Researcher: The target is a bacterial transcriptional regulator protein.

Target sequence: MKDLKNALDLENYIVNDLKTDEDIKLYLNANLKDYLEDGDFNSFCRALEIVIKAKDTVAGFAQKAGISRTHLYSIFKNEKEPKFSTVVKIFQELGYELEIA

Starting minibinder: SEEEIEKFVKELIKAIKTKDFKRILEIMDEASEKLGLKEAIEILKKAMEKYMEETGKPKVSPEVYYILGYYEKKLSQ

Predicted starting complex, target first:
Amino acid sequence: MKDLKNALDLENYIVNDLKTDEDIKLYLNANLKDYLEDGDFNSFCRALEIVIKAKDTVAGFAQKAGISRTHLYSIFKNEKEPKFSTVVKIFQELGYELEIA
Amino acid sequence: SEEEIEKFVKELIKAIKTKDFKRILEIMDEASEKLGLKEAIEILKKAMEKYMEETGKPKVSPEVYYILGYYEKKLSQ
């Protein structure tokens, strides 16, 4: 087992553990709930990066979603706040729908 | 010591609240070195429980559960 020495090591550890669609959904929902409670969108964007890496590569995902790779990386690094339409594109490419319950 | 344990617990609660996961890893490594891995795990569990009691939240952030699992797996090896 690789030692967790920094945030990148932890990110990779989580990516490698998210093996099923159910695990990915649970992880993403837990992070969404945290965001709804504390408003920490930057942490939610990092969770999106982890989920994307668990399913694909960032480059491959960007191509499929119609989002530039540079734009996605800037969102993950918290350098640019995405439009809601971009967030919707990300969810739709992940295979999810947004609804009011 | 009991005082040292309480210091680690308080530091972990603060790091959990601020989502400073790098700091949690640093505290866990320090506690493990000074008190042993088993005690460090119990300290983290105590901090998680106190966080949930203090905030009324049913869980900590998912990253904290991954960190706990990492150290528990390390102990079993």
């Amino acid at each position: 087992m690789k030692d967790l020495k920094n945030a990148l090591d932890l990110e990779n550890y989580i990516v490698n553990d998210l093996k099923t669609d159910e695990d990915i959904k649970l992880y993403l929902n837990a992070n969404l709930k945290d965001y709804l409670e504390d408003g920490d969108f930057n942490s939610f964007c990092r969770a999106l990066e982890i989920v994307i890496k668990a399913k694909d590569t960032v480059a491959g995902f960007a191509q499929k979603a119609g989002i530039s790779r540079t734009h996605l990386y800037s969102i993950f690094k918290n350098e640019k706040e995405p439009k809601f339409s971009t967030v919707v594109k990300i969810f739709q490419e992940l295979g999810y729908e947004l609804e009011i319950a | 010591s009991e005082e040292e344990i309480e210091k680690f617990v308080k530091e972990l609660i603060k790091a959990i609240k601020t989502k400073d996961f790098k700091r949690i890893l640093e505290i866990m490594d320090e506690a493990s070195e000074k008190l042993g891995l088993k005690e460090a795990i119990e300290i983290l569990k105590k901090a998680m429980e106190k966080y949930m009691e203090e905030t009324g939240k049913p869980k900590v952030s998912p990253e904290v559960y991954y960190i706990l699992g990492y150290y528990e797996k390390k102990l079993s090896q």

Modeller: All structures and effects on binding here come from computation, not measurement.

Researcher: What does K73->L do, in the binder's fourth helix?

Modeller: It ranks about level with the start, which remains the baseline. Leucine rests against target M1 as lysine did, and binder L25 picks up target N6. The contact with M1 apparently needs no charge.

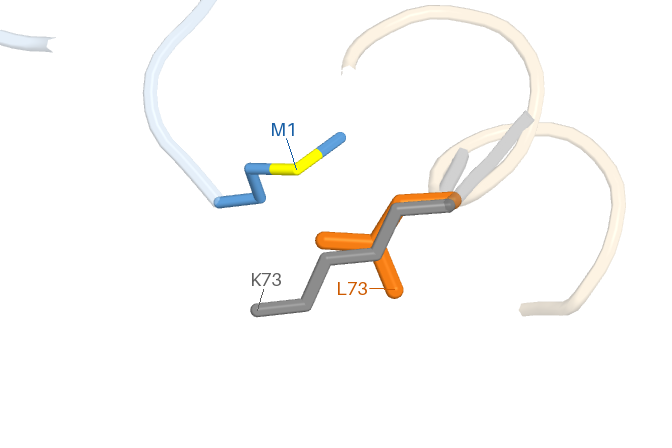
K73->L beside target M1, with the old side chain gray, the new one orange and target residues blue. These views use one predicted model apiece and draw its polar contacts as dashes; the discussion ignores those that don't recur across predictions.

Researcher: And Y66->F, in the same helix?

Modeller: Predicted binding is essentially unchanged, so tyrosine stays. The ring still lies against target Y13, I14, D17 and Y27. The hydrogen bond to D17 goes, as do contacts from binder L25 and Y70 to target L4, so the hydroxyl seems dispensable.

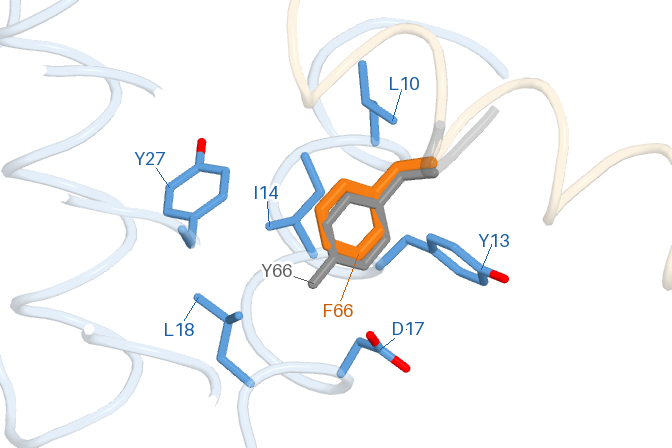
Y66->F among target Y13, I14, D17 and Y27.

Researcher: What about K19->E, in a binder loop?

Modeller: That is a large predicted loss. Lysine forms a salt bridge with target D38, whereas the glutamate design has no reliable placement. An acid is probably repelled by the target's cluster of D34, D38 and D40.

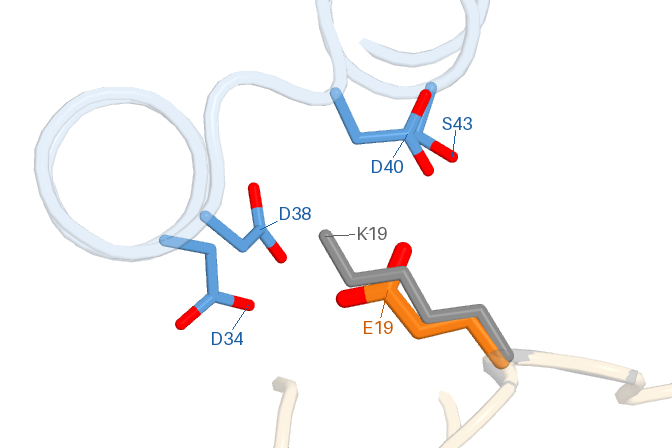
K19->E laid onto the baseline pose, near target D34, D38 and D40.

Researcher: How does L25->F fare, in the second helix?

Modeller: It ranks lower. Leucine sits against target L4, and with phenylalanine the binding arrangement becomes uncertain. The rigid ring may fit that space poorly.

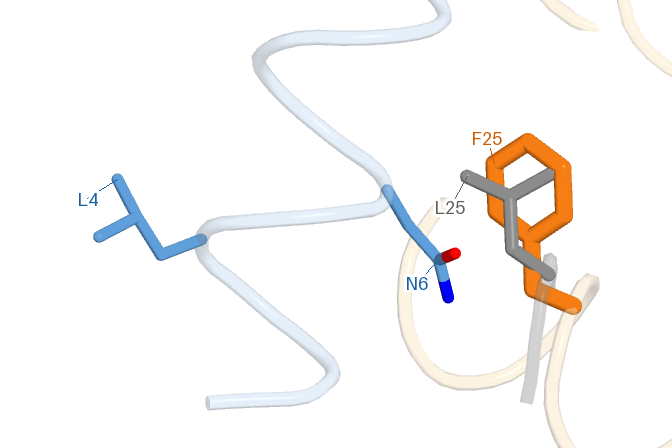
L25->F next to target L4 and N6.

Researcher: What happens with E63->K, in the fourth helix?

Modeller: Predicted binding is much stronger, and this becomes the baseline. Glutamate touched target L10 and hydrogen-bonded to Y27. Lysine gives up that bond, keeps L10, reaches I14 and forms a salt bridge with E11. It likely suits the site because its carbon chain covers hydrophobic residues while its tip meets an acid.

Elsewhere, target D34 loses its hydrogen bond to binder S61 but gains a salt bridge with K19 and contact with P62. Binder L25 also meets target N6.

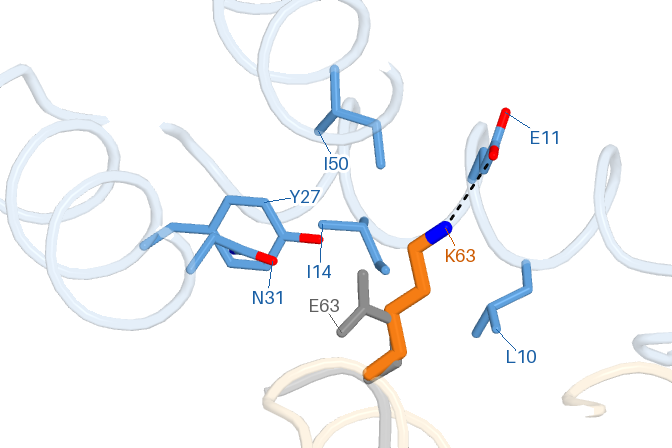
E63->K with target L10, E11, I14 and Y27.

Researcher: With K63 in place, what does the loop change P58->E do?

Modeller: It scores far below the baseline. Proline grazes target E37, while glutamate finds no lasting partner. The binder shifts, and despite some new contacts, its F21, L25 and K63 lose target L10, L4 and E11 respectively. Charge repulsion from E37 or a looser loop could be responsible.

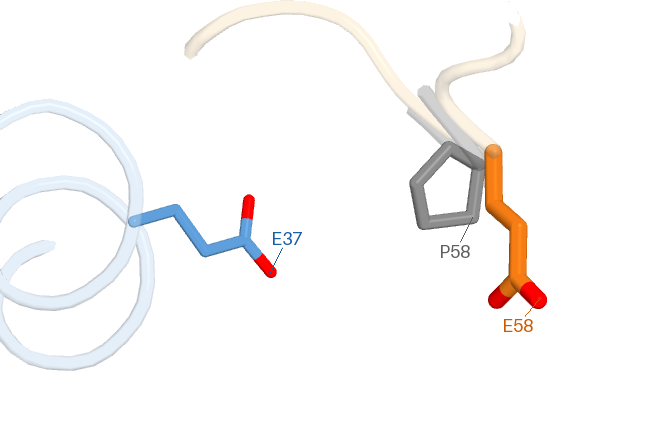
P58->E near target E37.

Researcher: Back at binder position 73, how about K73->F?

Modeller: It ranks far worse. The ring settles on target Y13 instead of M1, and the binder moves. Binder K19 loses its salt bridge to target D40, F21 leaves target L10, and binder E26 comes close to the like-charged target D3. Leucine was tolerated on the earlier baseline, so the ring's shape may matter more than the missing charge.

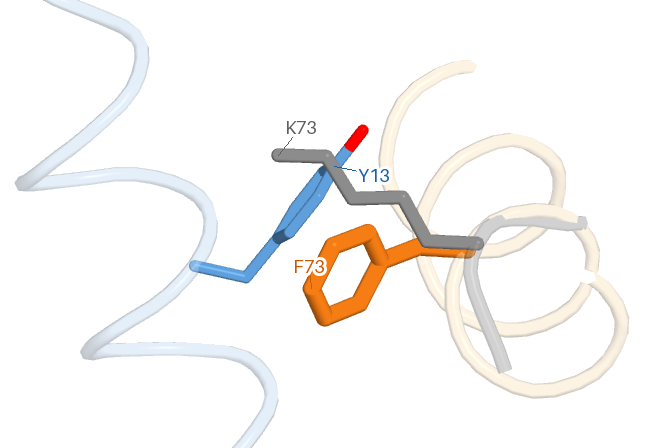
K73->F by target Y13, with the old binder laid onto the new pose.

Researcher: And K59->V, in the loop before the fourth helix?

Modeller: Predicted binding is much weaker, with no dependable pose. Lysine has no persistent contact with the target, so the contacts don't explain this. Valine's branching near the backbone might disfavor the loop's shape.

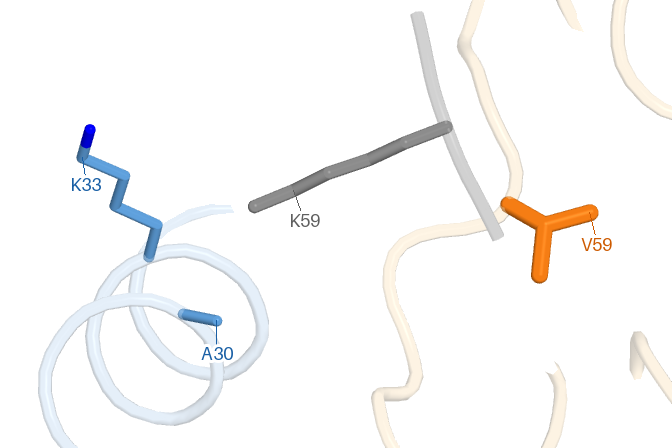
K59->V laid onto the baseline pose, near target A30 and K33.

Researcher: What does Y70->F do, in the fourth helix?

Modeller: It gives a predicted loss. Tyrosine contacts target M1, D3, L4 and Y13, and hydrogen-bonds to D3 and the backbone of K2 and L4. Phenylalanine cannot make those bonds and lies against target D9, L10 and Y13 instead, while binder K19, F21 and L25 lose their usual partners D40, L10 and L4. The hydroxyl appears to hold the ring at the target's N-terminus.

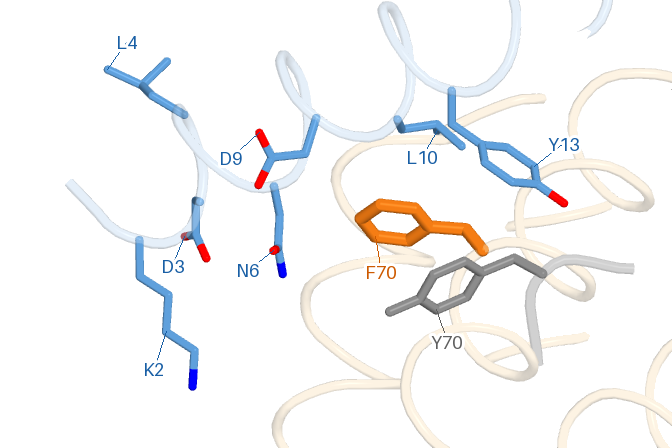
Y70->F with target K2, D3, L4, D9, L10 and Y13.

Researcher: Suppose the change is K19->G?

Modeller: The design ranks far lower and cannot be placed with confidence. In this baseline, lysine pairs with target D34, D38 and D40. Glycine offers them no side chain and may also loosen the loop.

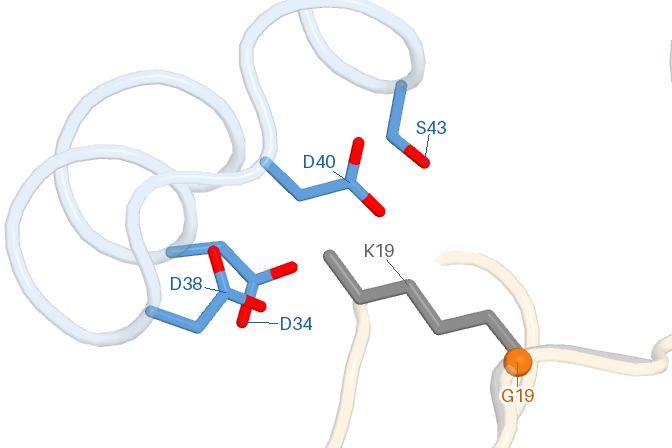
K19->G laid onto the baseline pose, by target D34, D38 and D40.

Researcher: How does Y66->A compare?

Modeller: It scores far below the baseline, and its position on the target is unresolved. Alanine is too short to cover target Y13, I14, D17 and Y27 as tyrosine does. Since phenylalanine was tolerated earlier, the ring is probably what counts.

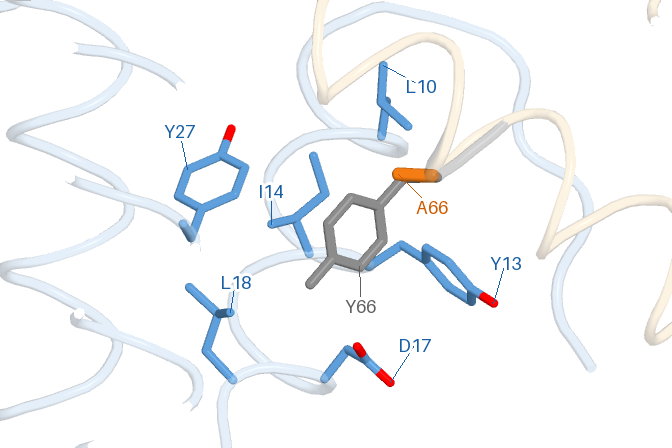
Y66->A laid onto the baseline pose, among target Y13, I14, D17 and Y27.

Researcher: What about K59->S?

Modeller: That is a predicted gain, and it joins K63 in the baseline. Neither lysine nor serine holds a contact with the target, but neighboring binder P58 now rests against target E37. The benefit looks indirect: a small polar residue may let the loop settle in a way valine does not.

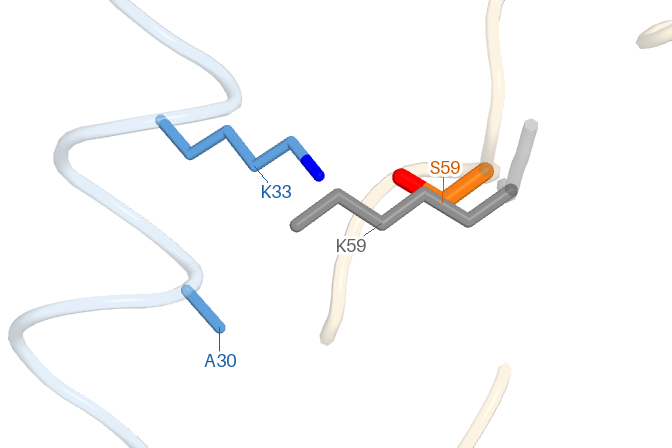
K59->S near target A30 and K33.

Researcher: On that baseline, what does L25->V do?

Modeller: Predicted binding is far weaker. Leucine spans target L4 and N6, but the shorter valine reaches only L4. Binder P58 also loses target E37, and binder Y70 loses its hydrogen bond to the backbone of target L4. Leucine's reach may help seat the wider interface.

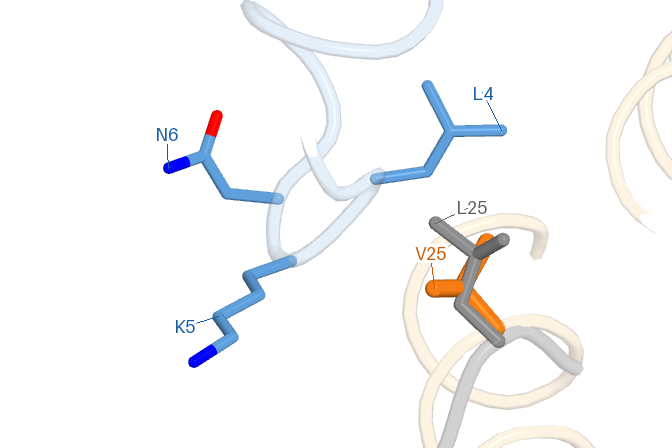
L25->V beside target L4, K5 and N6.

Researcher: And K74->S, near the binder's C-terminus?

Modeller: It ranks lower. Lysine forms a salt bridge with target D3, while serine only brushes M1. Binder Y70 loses its hydrogen bond to D3 too, suggesting that the lysine helps keep that acid in position.

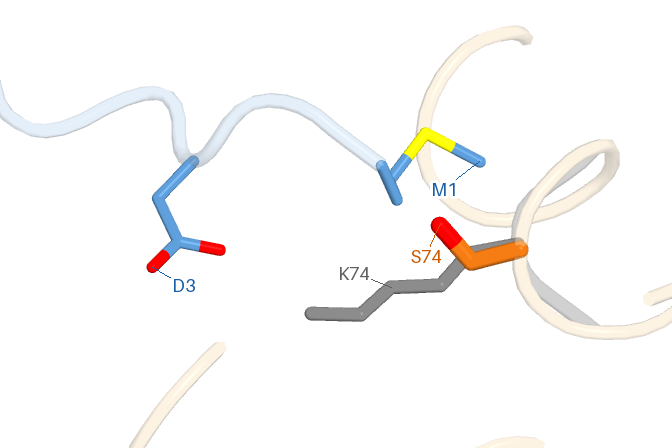
K74->S with target M1 and D3.

Researcher: How does K19->V fare?

Modeller: It brings a large predicted loss, and no trustworthy pose emerges. Valine cannot replace lysine's salt bridges to target D34, D38 and D40. Together with glutamate and glycine, it points to a need for positive charge here.

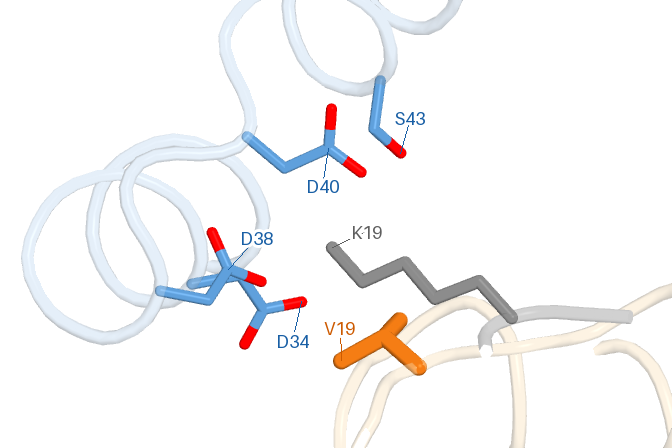
K19->V by target D34, D38 and D40.

Researcher: What happens with L25->N?

Modeller: It ranks far worse, leaving the docking uncertain. Asparagine is near leucine in size but polar, so it is probably a poor substitute against the hydrophobic target L4, even with N6 nearby.

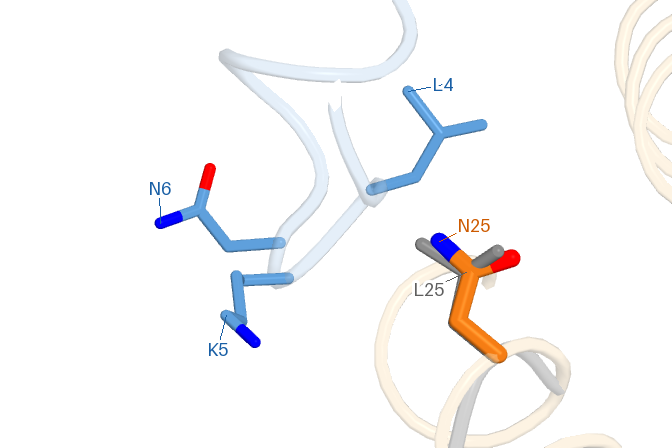
L25->N laid onto the baseline pose, beside target L4, K5 and N6.

Researcher: And L25->W?

Modeller: Predicted binding is much weaker, again without a settled pose. Tryptophan is hydrophobic, but likely too bulky for leucine's place against target L4 and N6, which fits the phenylalanine result.

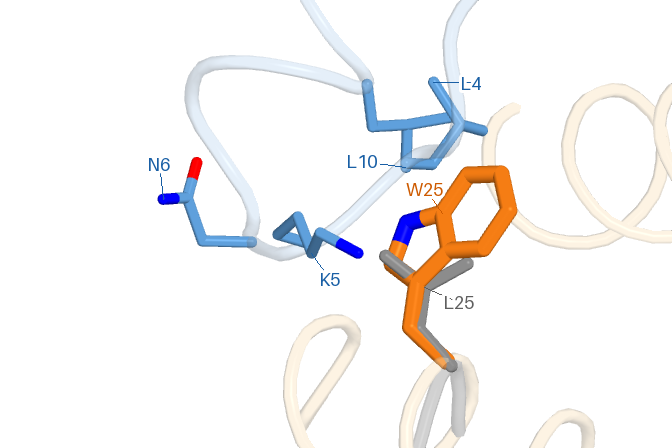
L25->W laid onto the baseline pose, near target L4, N6 and L10.

Researcher: What about L25->M?

Modeller: It scores far below the baseline, with no convincing placement to show why. Methionine resembles leucine in size and hydrophobicity but is unbranched and more flexible. The fit against target L4 and N6 may therefore depend on leucine's particular shape.

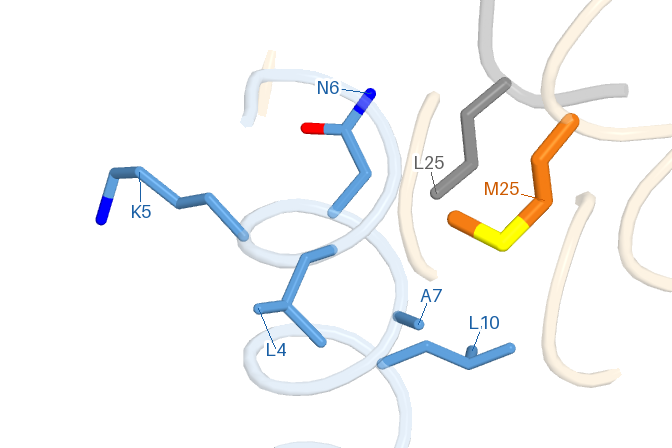
L25->M near target L4, N6, A7 and L10.

Researcher: What does Y70->F do now that the binder carries S59?

Modeller: Here the predicted loss is large. The hydrogen bonds to target D3 and the L4 backbone vanish, and the ring again moves to target D9, L10 and Y13. The binder shifts, bringing its acidic E26 and D29 near target D3, while its K19, F21 and L25 lose the same partners as before. This supports an anchoring role for the hydroxyl.

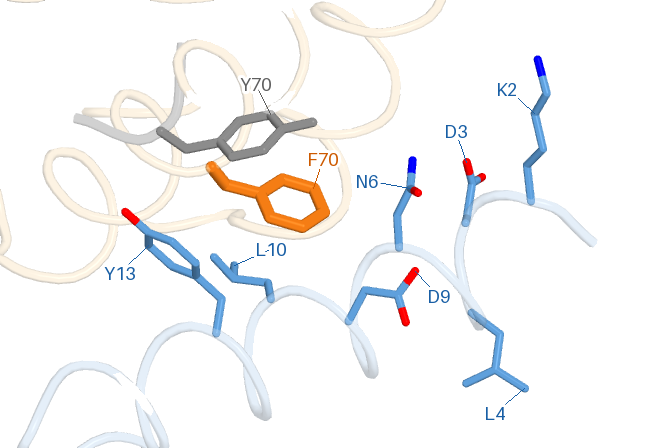
Y70->F with target D3, L4, D9, L10 and Y13.

Researcher: Which design is best overall?

Modeller: The one carrying E63->K + K59->S. It ranks far higher than the start, and its predicted interface is confident.

Final sequence: SEEEIEKFVKELIKAIKTKDFKRILEIMDEASEKLGLKEAIEILKKAMEKYMEETGKPSVSPKVYYILGYYEKKLSQ

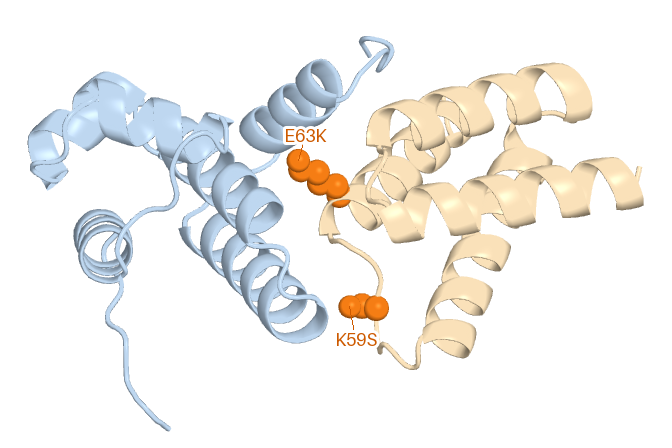
The final complex, with the target pale blue, the binder pale orange and the changed side chains K63 and S59 as orange spheres.

Researcher: So what does this target want from a binder?

Modeller: The predictions favor positive charges facing its acids: binder K19 at target D34, D38 and D40, binder K63 at target E11, and binder K74 at target D3.

They also favor well-fitted hydrophobic contacts. Binder position 66 wants an aromatic ring against target Y13, I14 and Y27, with the hydroxyl optional, whereas position 70 wants tyrosine, hydroxyl included, for the target's N-terminus. At binder position 25, leucine beats every replacement tried against target L4 and N6. Binder F21 and I67 cover target L10, and P62 lies by target Y27 and A30, though no change tests them.

In the binder's loop, the predictions favor proline at 58 and serine at 59. They argue against acids at 19, 58 or 63, valine at 59 and phenylalanine at 73, and against removing the charge at 19 or 74.